The target was a DUF1801 domain-containing protein from an unclassified Anderseniella.

Target sequence: MKLQAISNQAFRDRKVRQVFDSFDEPVRERLLQLREMILDEAARNPEIGELQETLKWGQPSYLPVKPRIGTTIRLDRHSTDAGKIGFYFNCNSSLADDYQQFYPGVFEYEGRRAILIGVDGPVPEQALRHCIALALTYHLNKKR

Starting nanobody, numbered sequentially along the chain: EVQLVESGGGLVQAGGSLRLSCVASGISLSSKTLAWYRQPPGNERDWVATIYRSSNYYADSVKGRFTVSRDNAKNTLYLQMNSLEPEDTATYYCWDPLSQIWGQGTLVTVSS

The predicted pose of the binder on its target:
């Protein structure tokens, strides 16, 4: 069963859609899968609300429209490893530590800035959805 | 003193259901990330489910069969386990990552 139905949500920003369309398979399919997870996680969590989908440094980027709710997620192919894509988050946040604390041994990291995901094989989807929620509610947790 | 106390484990036949409880004292479970883990006999602890704010997340092996929830008034985390399989046999633990506190565990045995 293909995962093509995962990315059902239309693009509002044509430039973002063009960036997704520019990736070769299987990179494109995996990135669209991650996009759907991000959009769906926000839709399921009323504290997150609407996301702004734009380009930052040419990368699809996701941030809650409401200010001071969360921090930006970015998606891209990996710059040097064709077998990987990157789920990029704010390296100045506590997220790298939080992710490793909640999910020890589950993800591969690049420094404090990325979770690396293989273009093939299974994705720990539910753990990754929690990581998405942590990034998109980042400032709500800081308020305690 | 922060404590997490699991209960509700027992012996159940395959296909059956159990509800586990984790009662917290010394901390409020409201809005925290809380998780269930399990340790099958002779194996390491495996992640089962996480509740974070209004969202739930599940390991692939239990998704669709297990439901995590919390009751803030009772300061209690729950794990509803349906359609149990022998592979679900394990000691189940609740875990608060921020305080790094584990409960004592409750044994679930699923017979064929």
């Amino acid at each position: 069963m293909k995962l093509q139905a995962i990315s059902n949500q239309a693009f509002r920003d044509r430039k973002v859609r063009q960036v997704f369309d520019s990736f070769d398979e299987p990179v494109r399919e995996r990135l669209l899968q991650l996009r759907e997870m991000i959009l769906d996680e926000a839709a399921r969590n009323p504290e997150i609300g609407e996301l702004q989908e734009t380009l930052k440094w040419g990368q699809p980027s996701y941030l809650p429209v409401k200010p001071r709710i969360g921090t930006t997620i970015r998606l891209d192919r990996h710059s040097t490893d064709a077998g990987k894509i990157g789920f990029y988050f704010n390296c100045n946040s506590s997220l790298a530590d939080d992710y490793q604390q909640f999910y020890p041994g589950v993800f591969e990291y690049e420094g404090r800035r990325a979770i690396l995901i293989g273009v093939d094989g299974p994705v720990p989807e539910q753990a990754l959805r929690h990581c998405i929620a942590l990034a998109l509610t980042y400032h709500l947790n800081k308020k305690r | 003193e922060v404590q997490l106390v699991e209960s509700g484990g027992g012996l159940v036949q395959a296909g059956g259901s159990l509800r586990l409880s984790c009662v917290a004292s010394g901390i409020s479970l409201s809005s925290k990330t809380l998780a269930w883990y399990r340790q099958p006999p002779g194996n390491e602890r495996d992640w089962v489910a996480t509740i974070y704010r209004s969202s739930n997340y599940y390991a692939d092996s239990v998704k669709g069969r297990f439901t995590v929830s919390r009751d803030n008034a009772k300061n209690t985390l729950y794990l509803q386990m349906n359609s149990l399989e022998p592979e679900d046999t394990a000691t189940y633990y609740c875990w608060d990552p921020l305080s790094q506190i584990w409960g004592q565990g409750t044994l679930v045995t699923v017979s064929s």

Every structure here was computed, and every statement about binding is a prediction from a modelled interface, not a measurement.

## Design 1: Y52D

Y52D, in CDR2, probably improved binding over the starting nanobody, the first reference. The tyrosine had lain across target H130, A133, L134 and N141, hydrogen bonding to T137 and N141. Aspartate kept only the contact with H130, but added a hydrogen bond to it. Elsewhere, binder W95 gained a bond to the backbone of target Q101, while binder R53 lost one to target N141. A carboxylate is a good partner for histidine, which may have helped offset the lost packing. This design became the reference.

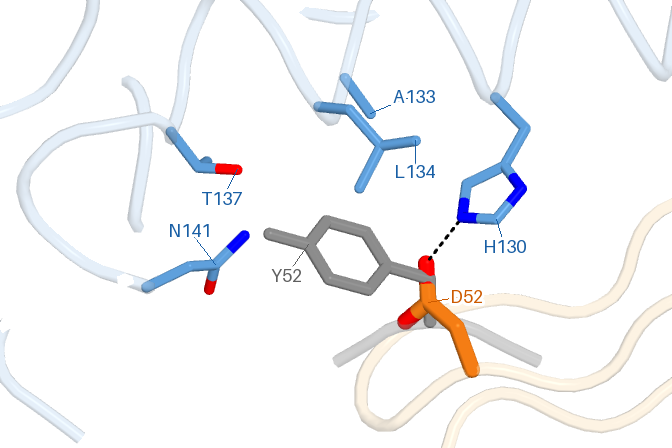
Y52D beside target H130, A133, L134, T137 and N141, with the old side chain gray, the new one orange and target residues blue. The close-ups each come from a single predicted structure, whose polar contacts are dashed; some don't hold up in repeat predictions, and the text doesn't count them.

## Design 2: D52P

Compared with the reference, the binder carrying D52P showed a large loss of predicted affinity. Aspartate had hydrogen bonded to target H130, which a proline side chain cannot do, and proline's ring may also have forced CDR2 out of shape. The variant could not be placed reliably on the target, so both explanations remained inferences. D52 stayed.

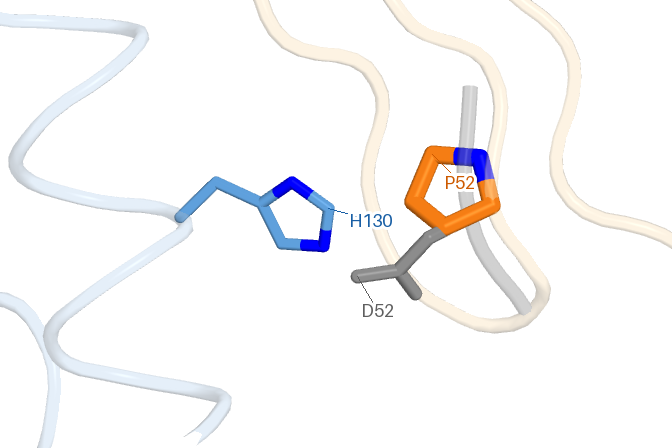
The binder's D52P edit, with target H130.

## Design 3: T50N

The T50N variant seemed, in the model, to bind far less strongly than the reference. This CDR2 threonine had rested against target Y103 and hydrogen bonded to it, whereas asparagine gave no dependable complex. Asparagine can also make hydrogen bonds, but it lacks threonine's methyl group and branching at the beta carbon, so shape and nonpolar surface may have been what counted beside the aromatic ring. The edit was dropped.

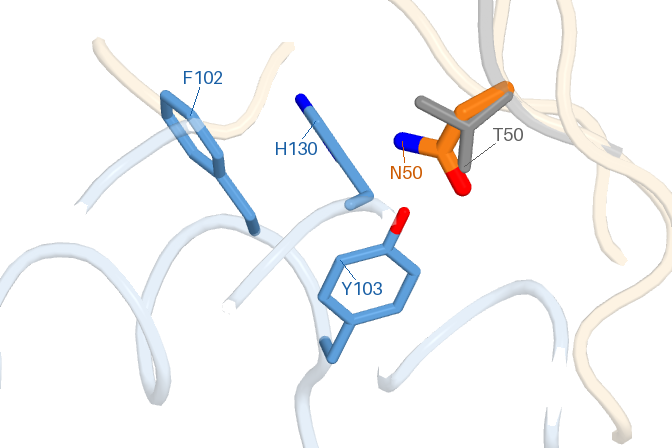
T50N laid onto the reference pose, with target F102, Y103 and H130.

## Design 4: P97A

P97A, in CDR3, probably strengthened binding in the model. Proline had sat against target Q101 and F102; alanine kept both contacts and added a hydrogen bond from its backbone to Q101. Replacing proline frees a backbone NH and loosens the loop, either of which could have helped. Binder Y37 also bonded to the backbone of target P104, although binder T50 and Y57 lost their hydrogen bonds to target Y103 and E41, respectively. The new reference carried Y52D and P97A.

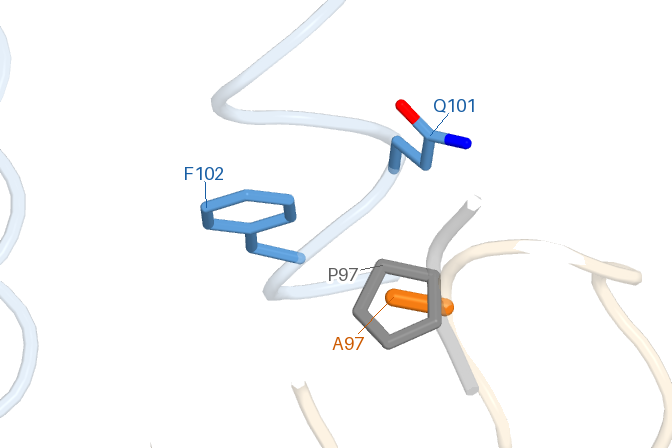
P97A next to target Q101 and F102.

## Design 5: Q100K

Against the reference, the binder with Q100K showed a steep drop in computed affinity. Both side chains at this CDR3 position touched target Q101. Further off, binder Y37 switched its hydrogen bond from the backbone of target P104 to that of F102, and binder W47 and T50 lost contact with target V106 and Y103, respectively. A positive charge may have been unwelcome here, but the contacts did not explain so large a loss. Q100 was kept.

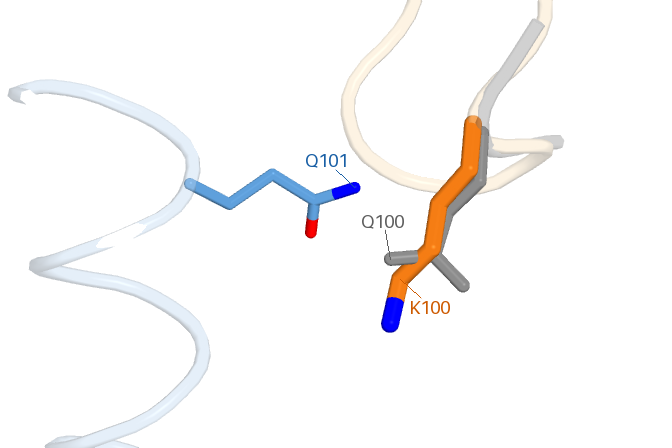
Q100K beside target Q101, with the old binder laid onto the new pose.

## Design 6: Y57H

The Y57H variant was predicted to bind much less strongly than the reference. The CDR2 tyrosine had leaned on target Q126 and H130, and with histidine no convincing binding mode emerged. Histidine is aromatic too, but smaller and more polar, so it perhaps could not cover the same surface. Y57 remained.

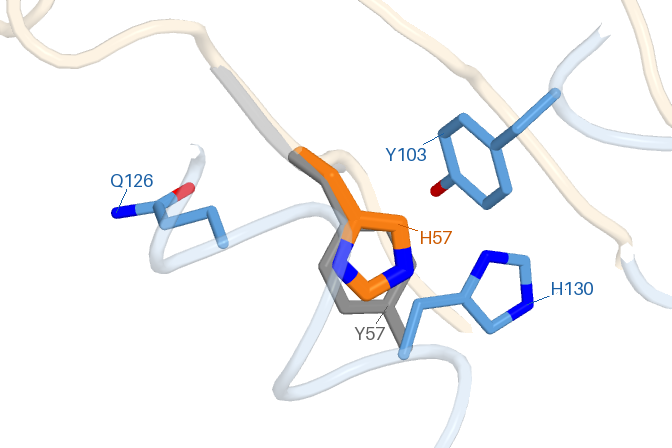
Y57H laid onto the reference pose, with target Y103, Q126 and H130.

## Design 7: T33S

T33S, in CDR1, probably made no difference to predicted binding. Serine touched target F102 as threonine had, suggesting that the methyl group was dispensable. The binder did shift: its T50 met target F102 and regained the hydrogen bond to Y103, while its Y37 and W47 let go of target P104 and V106. These changes may have cancelled out, and the reference kept T33.

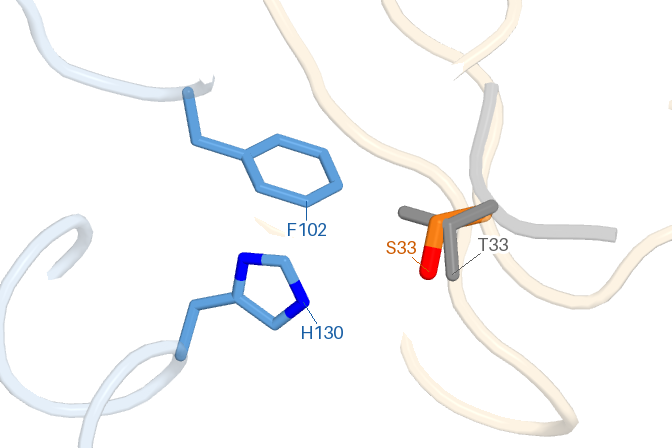
T33S near target F102 and H130, with the old binder laid onto the new pose.

## Design 8: D52N

Relative to the reference, the binder carrying D52N showed a large loss of modelled affinity. No trustworthy pose was left to show what became of the hydrogen bond to target H130. Asparagine is nearly the same shape as aspartate but neutral, which suggested that a side chain this short depended on its charge. The original tyrosine, also neutral, had offered broad ring contacts instead. D52 was retained.

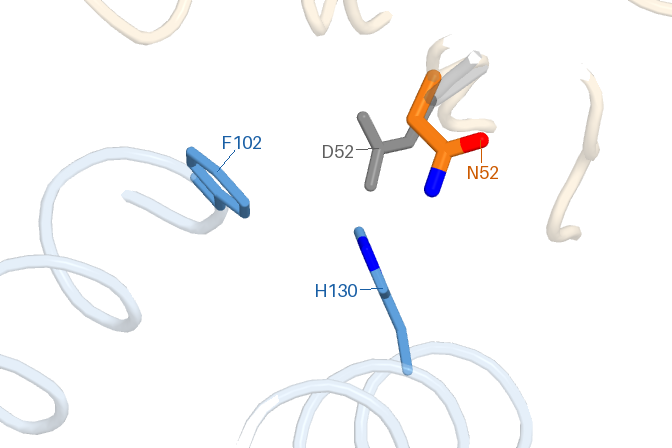
D52N laid onto the reference pose, with target F102 and H130.

## Design 9: T50V

The T50V variant appeared, by prediction, to bind far more strongly than the reference. Threonine had been touching target Y103 without hydrogen bonding to it. Valine, with the same branched shape but a methyl in place of the hydroxyl, nestled against both F102 and Y103. The likely benefit was exchanging an underused polar group for hydrophobic surface beside these rings.

Along CDR2, binder R53 also gained a salt bridge to target E47, and binder S54 a hydrogen bond to target N45. T50V joined Y52D and P97A in the reference.

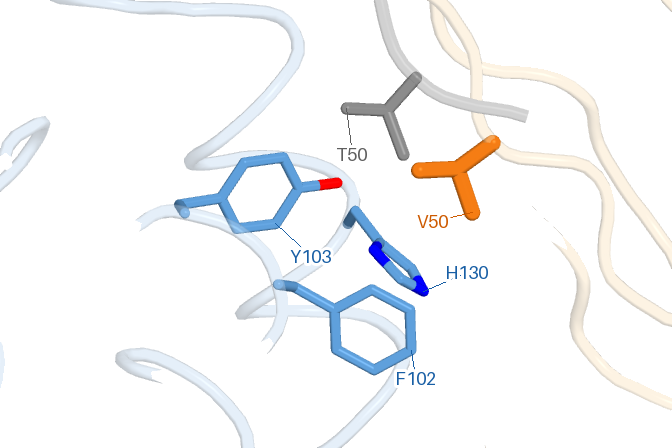
T50V among target F102, Y103 and H130.

## Design 10: T33Y

T33Y probably impaired binding, going by the prediction. Tyrosine kept threonine's contact with target F102, reached on to L134 and N141, and hydrogen bonded to N141, while binder W47 lost its contact with target Q126. The added contacts gave no clear reason for a decline, though fitting in so bulky a ring may have carried a cost. The edit was not kept.

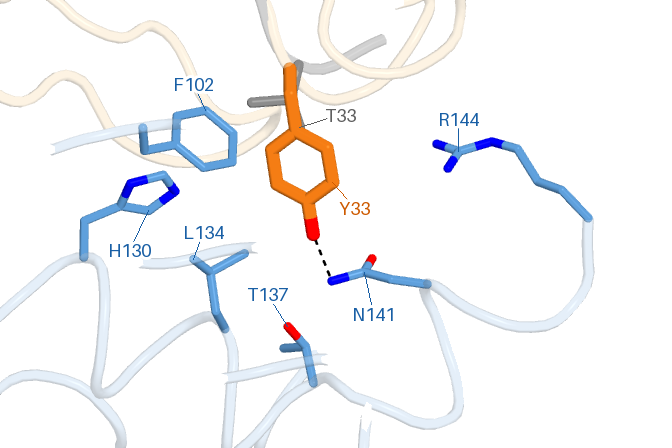
T33Y with target F102, H130, L134, T137, N141 and R144.

## Design 11: N56E

Compared with the reference, the binder with N56E showed essentially no change in predicted affinity. This CDR2 asparagine had only grazed target R44 and Q126, and glutamate merely brushed Q126, forming no salt bridge with the arginine. The position was presumably too peripheral for the new charge to matter. N56 stayed.

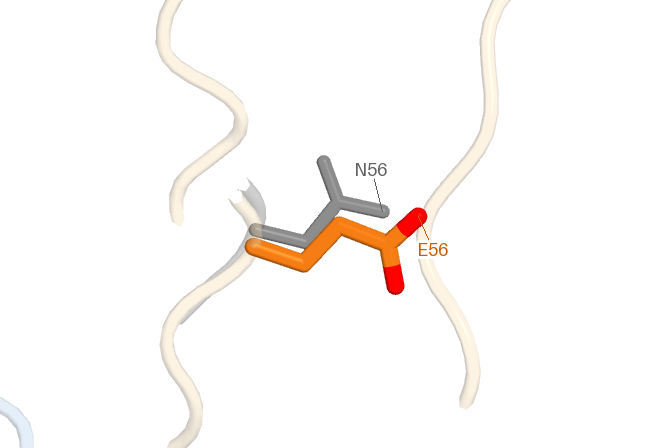
The binder's N56E edit, with no target residue near enough to draw.

## Design 12: D52Y

The D52Y variant, which restored the starting residue, seemed in the model to bind about as strongly as the reference. By now the aspartate made only glancing contact with target H130. Tyrosine recovered its spread over target H130, A133, L134 and N141 and its hydrogen bonds to T137 and N141, but binder V50 lost contact with target F102. Aspartate's earlier advantage therefore appeared to depend on the rest of the binder, fading once A97 and V50 were present. The reference kept D52.

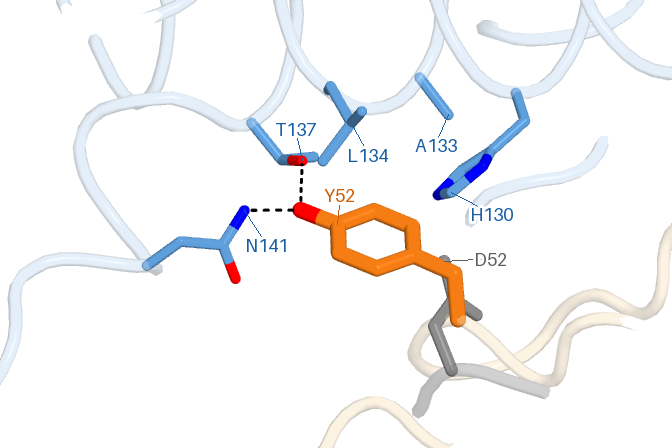
D52Y beside target H130, A133, L134, T137 and N141.

## Design 13: Y58M

Y58M, in CDR2, probably left computed binding unchanged. The tyrosine had hydrogen bonded to target Q126 through its own backbone, and methionine did the same. A main-chain interaction can survive a change of side chain, which plausibly explained the tolerance. The edit was not carried forward.

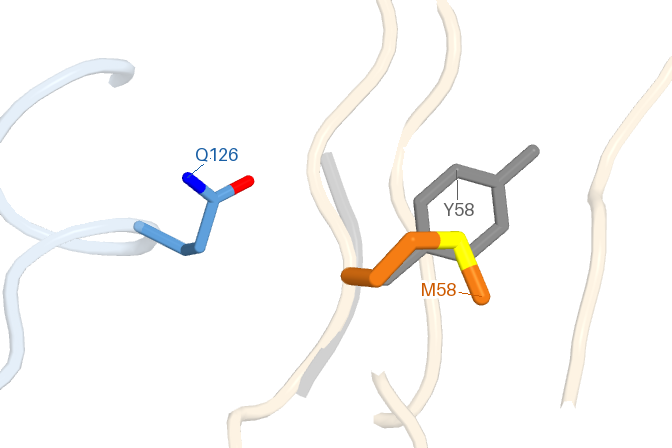
Y58M next to target Q126.

## Design 14: Y57N

Set against the reference, the binder carrying Y57N showed a severe loss of predicted affinity. In this reference, the tyrosine hydrogen bonded to target E41 and lay against E41, R129 and H130. The variant had no well-defined position on the target. Asparagine was probably too short to reach E41 and too small to replace the ring's packing, so Y57 stayed.

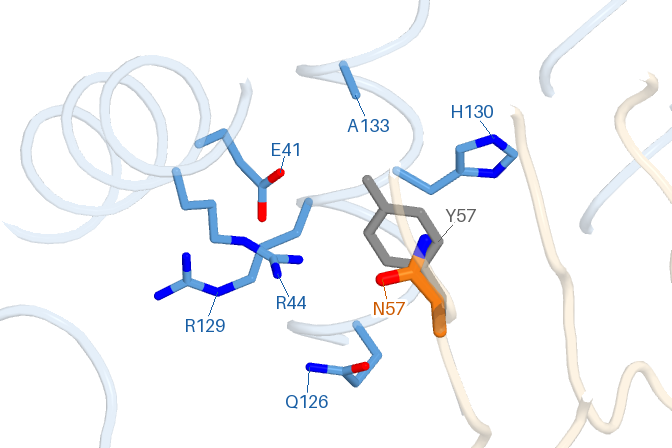
Y57N laid onto the reference pose, with target E41, R44, Q126, R129, H130 and A133.

## Design 15: S31T

The S31T variant was expected to bind about as strongly as the reference. This CDR1 serine had only skimmed target R144, and threonine made no consistent contact at all. A conservative edit at the rim apparently had little to gain or lose, and S31 remained.

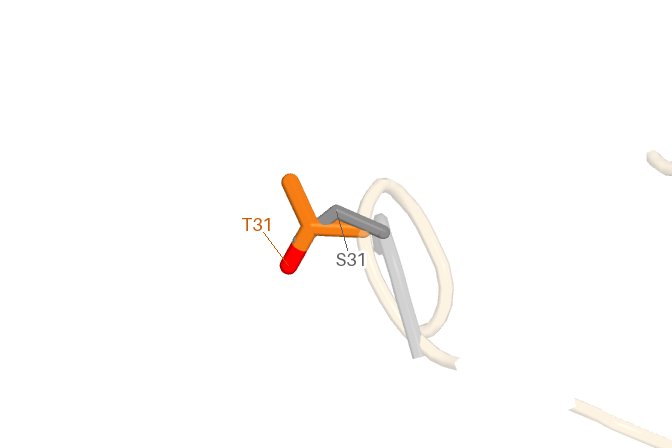
The binder's S31T edit, with no target residue close enough to show.

## Design 16: V50F

V50F probably weakened binding greatly in the model. Phenylalanine kept valine's contacts with target F102 and Y103 and added H130, while binder S54 lost its hydrogen bond to target N45. That alone hardly accounted for the size of the loss. The ring may have crowded a space better suited to a small, beta-branched residue, a preference that would also fit the result with asparagine. V50 was kept.

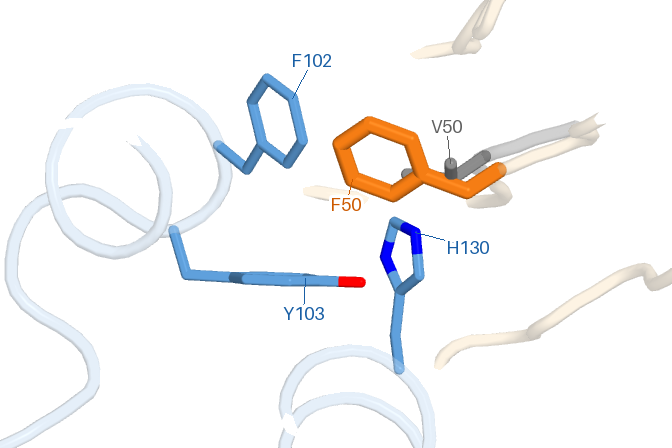
V50F among target F102, Y103 and H130.

## Design 17: Y57E

In comparison with the reference, the binder with Y57E showed a large fall in computed affinity. The edit removed the ring that had rested on target R129 and H130, along with the hydroxyl bonded to E41, and no reliable complex resulted. Glutamate might have been repelled by E41, but since histidine and asparagine had also fared badly, losing the tyrosine was the simpler explanation. The reference was unchanged.

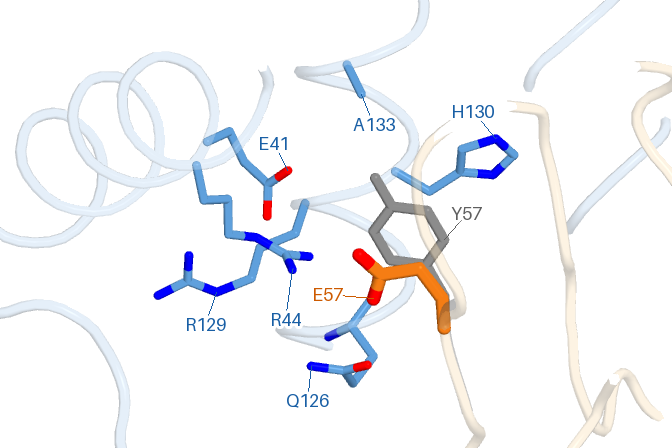
Y57E laid onto the reference pose, with target E41, R44, Q126, R129, H130 and A133.

## What the predictions favored

The best design carried T50V, Y52D and P97A, and was predicted to bind far more strongly than the starting nanobody.

Its sequence: EVQLVESGGGLVQAGGSLRLSCVASGISLSSKTLAWYRQPPGNERDWVAVIDRSSNYYADSVKGRFTVSRDNAKNTLYLQMNSLEPEDTATYYCWDALSQIWGQGTLVTVSS

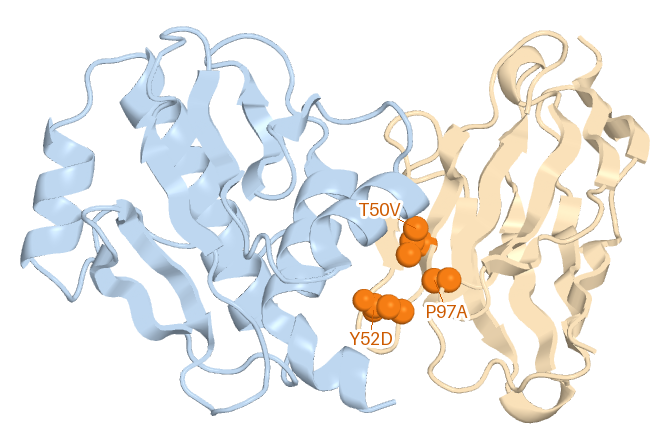
The whole final complex, with the target pale blue, the binder pale orange and the side chains that differ from the start as orange spheres.

The predictions favored a close, largely nonpolar fit around target Q101, F102 and Y103. On the binder, that meant compact, hydrophobic valine at 50, alanine in preference to proline at 97, a small residue such as threonine or serine at 33, and glutamine over lysine at 100. Binder Y37, W47 and W95 also lined this patch, though none was edited.

Beside it, binder position 57 needed its tyrosine, with the ring against target R129 and H130 and a hydrogen bond to E41. Binder position 52 accepted either aspartate or tyrosine once the other edits were in place. Binder R53 and S54, also untested, supplied polar contacts to target N45, E47 and N141, while binder positions 31, 56 and 58 were indifferent to the edits tried.

The choices to avoid in the binder were asparagine or phenylalanine at 50, proline or asparagine at 52, tyrosine at 33, lysine at 100, and smaller polar residues at 57. Bulky rings at 33 and 50 touched more of the target yet lowered predicted affinity, so a side chain's fit appeared to matter more than its reach.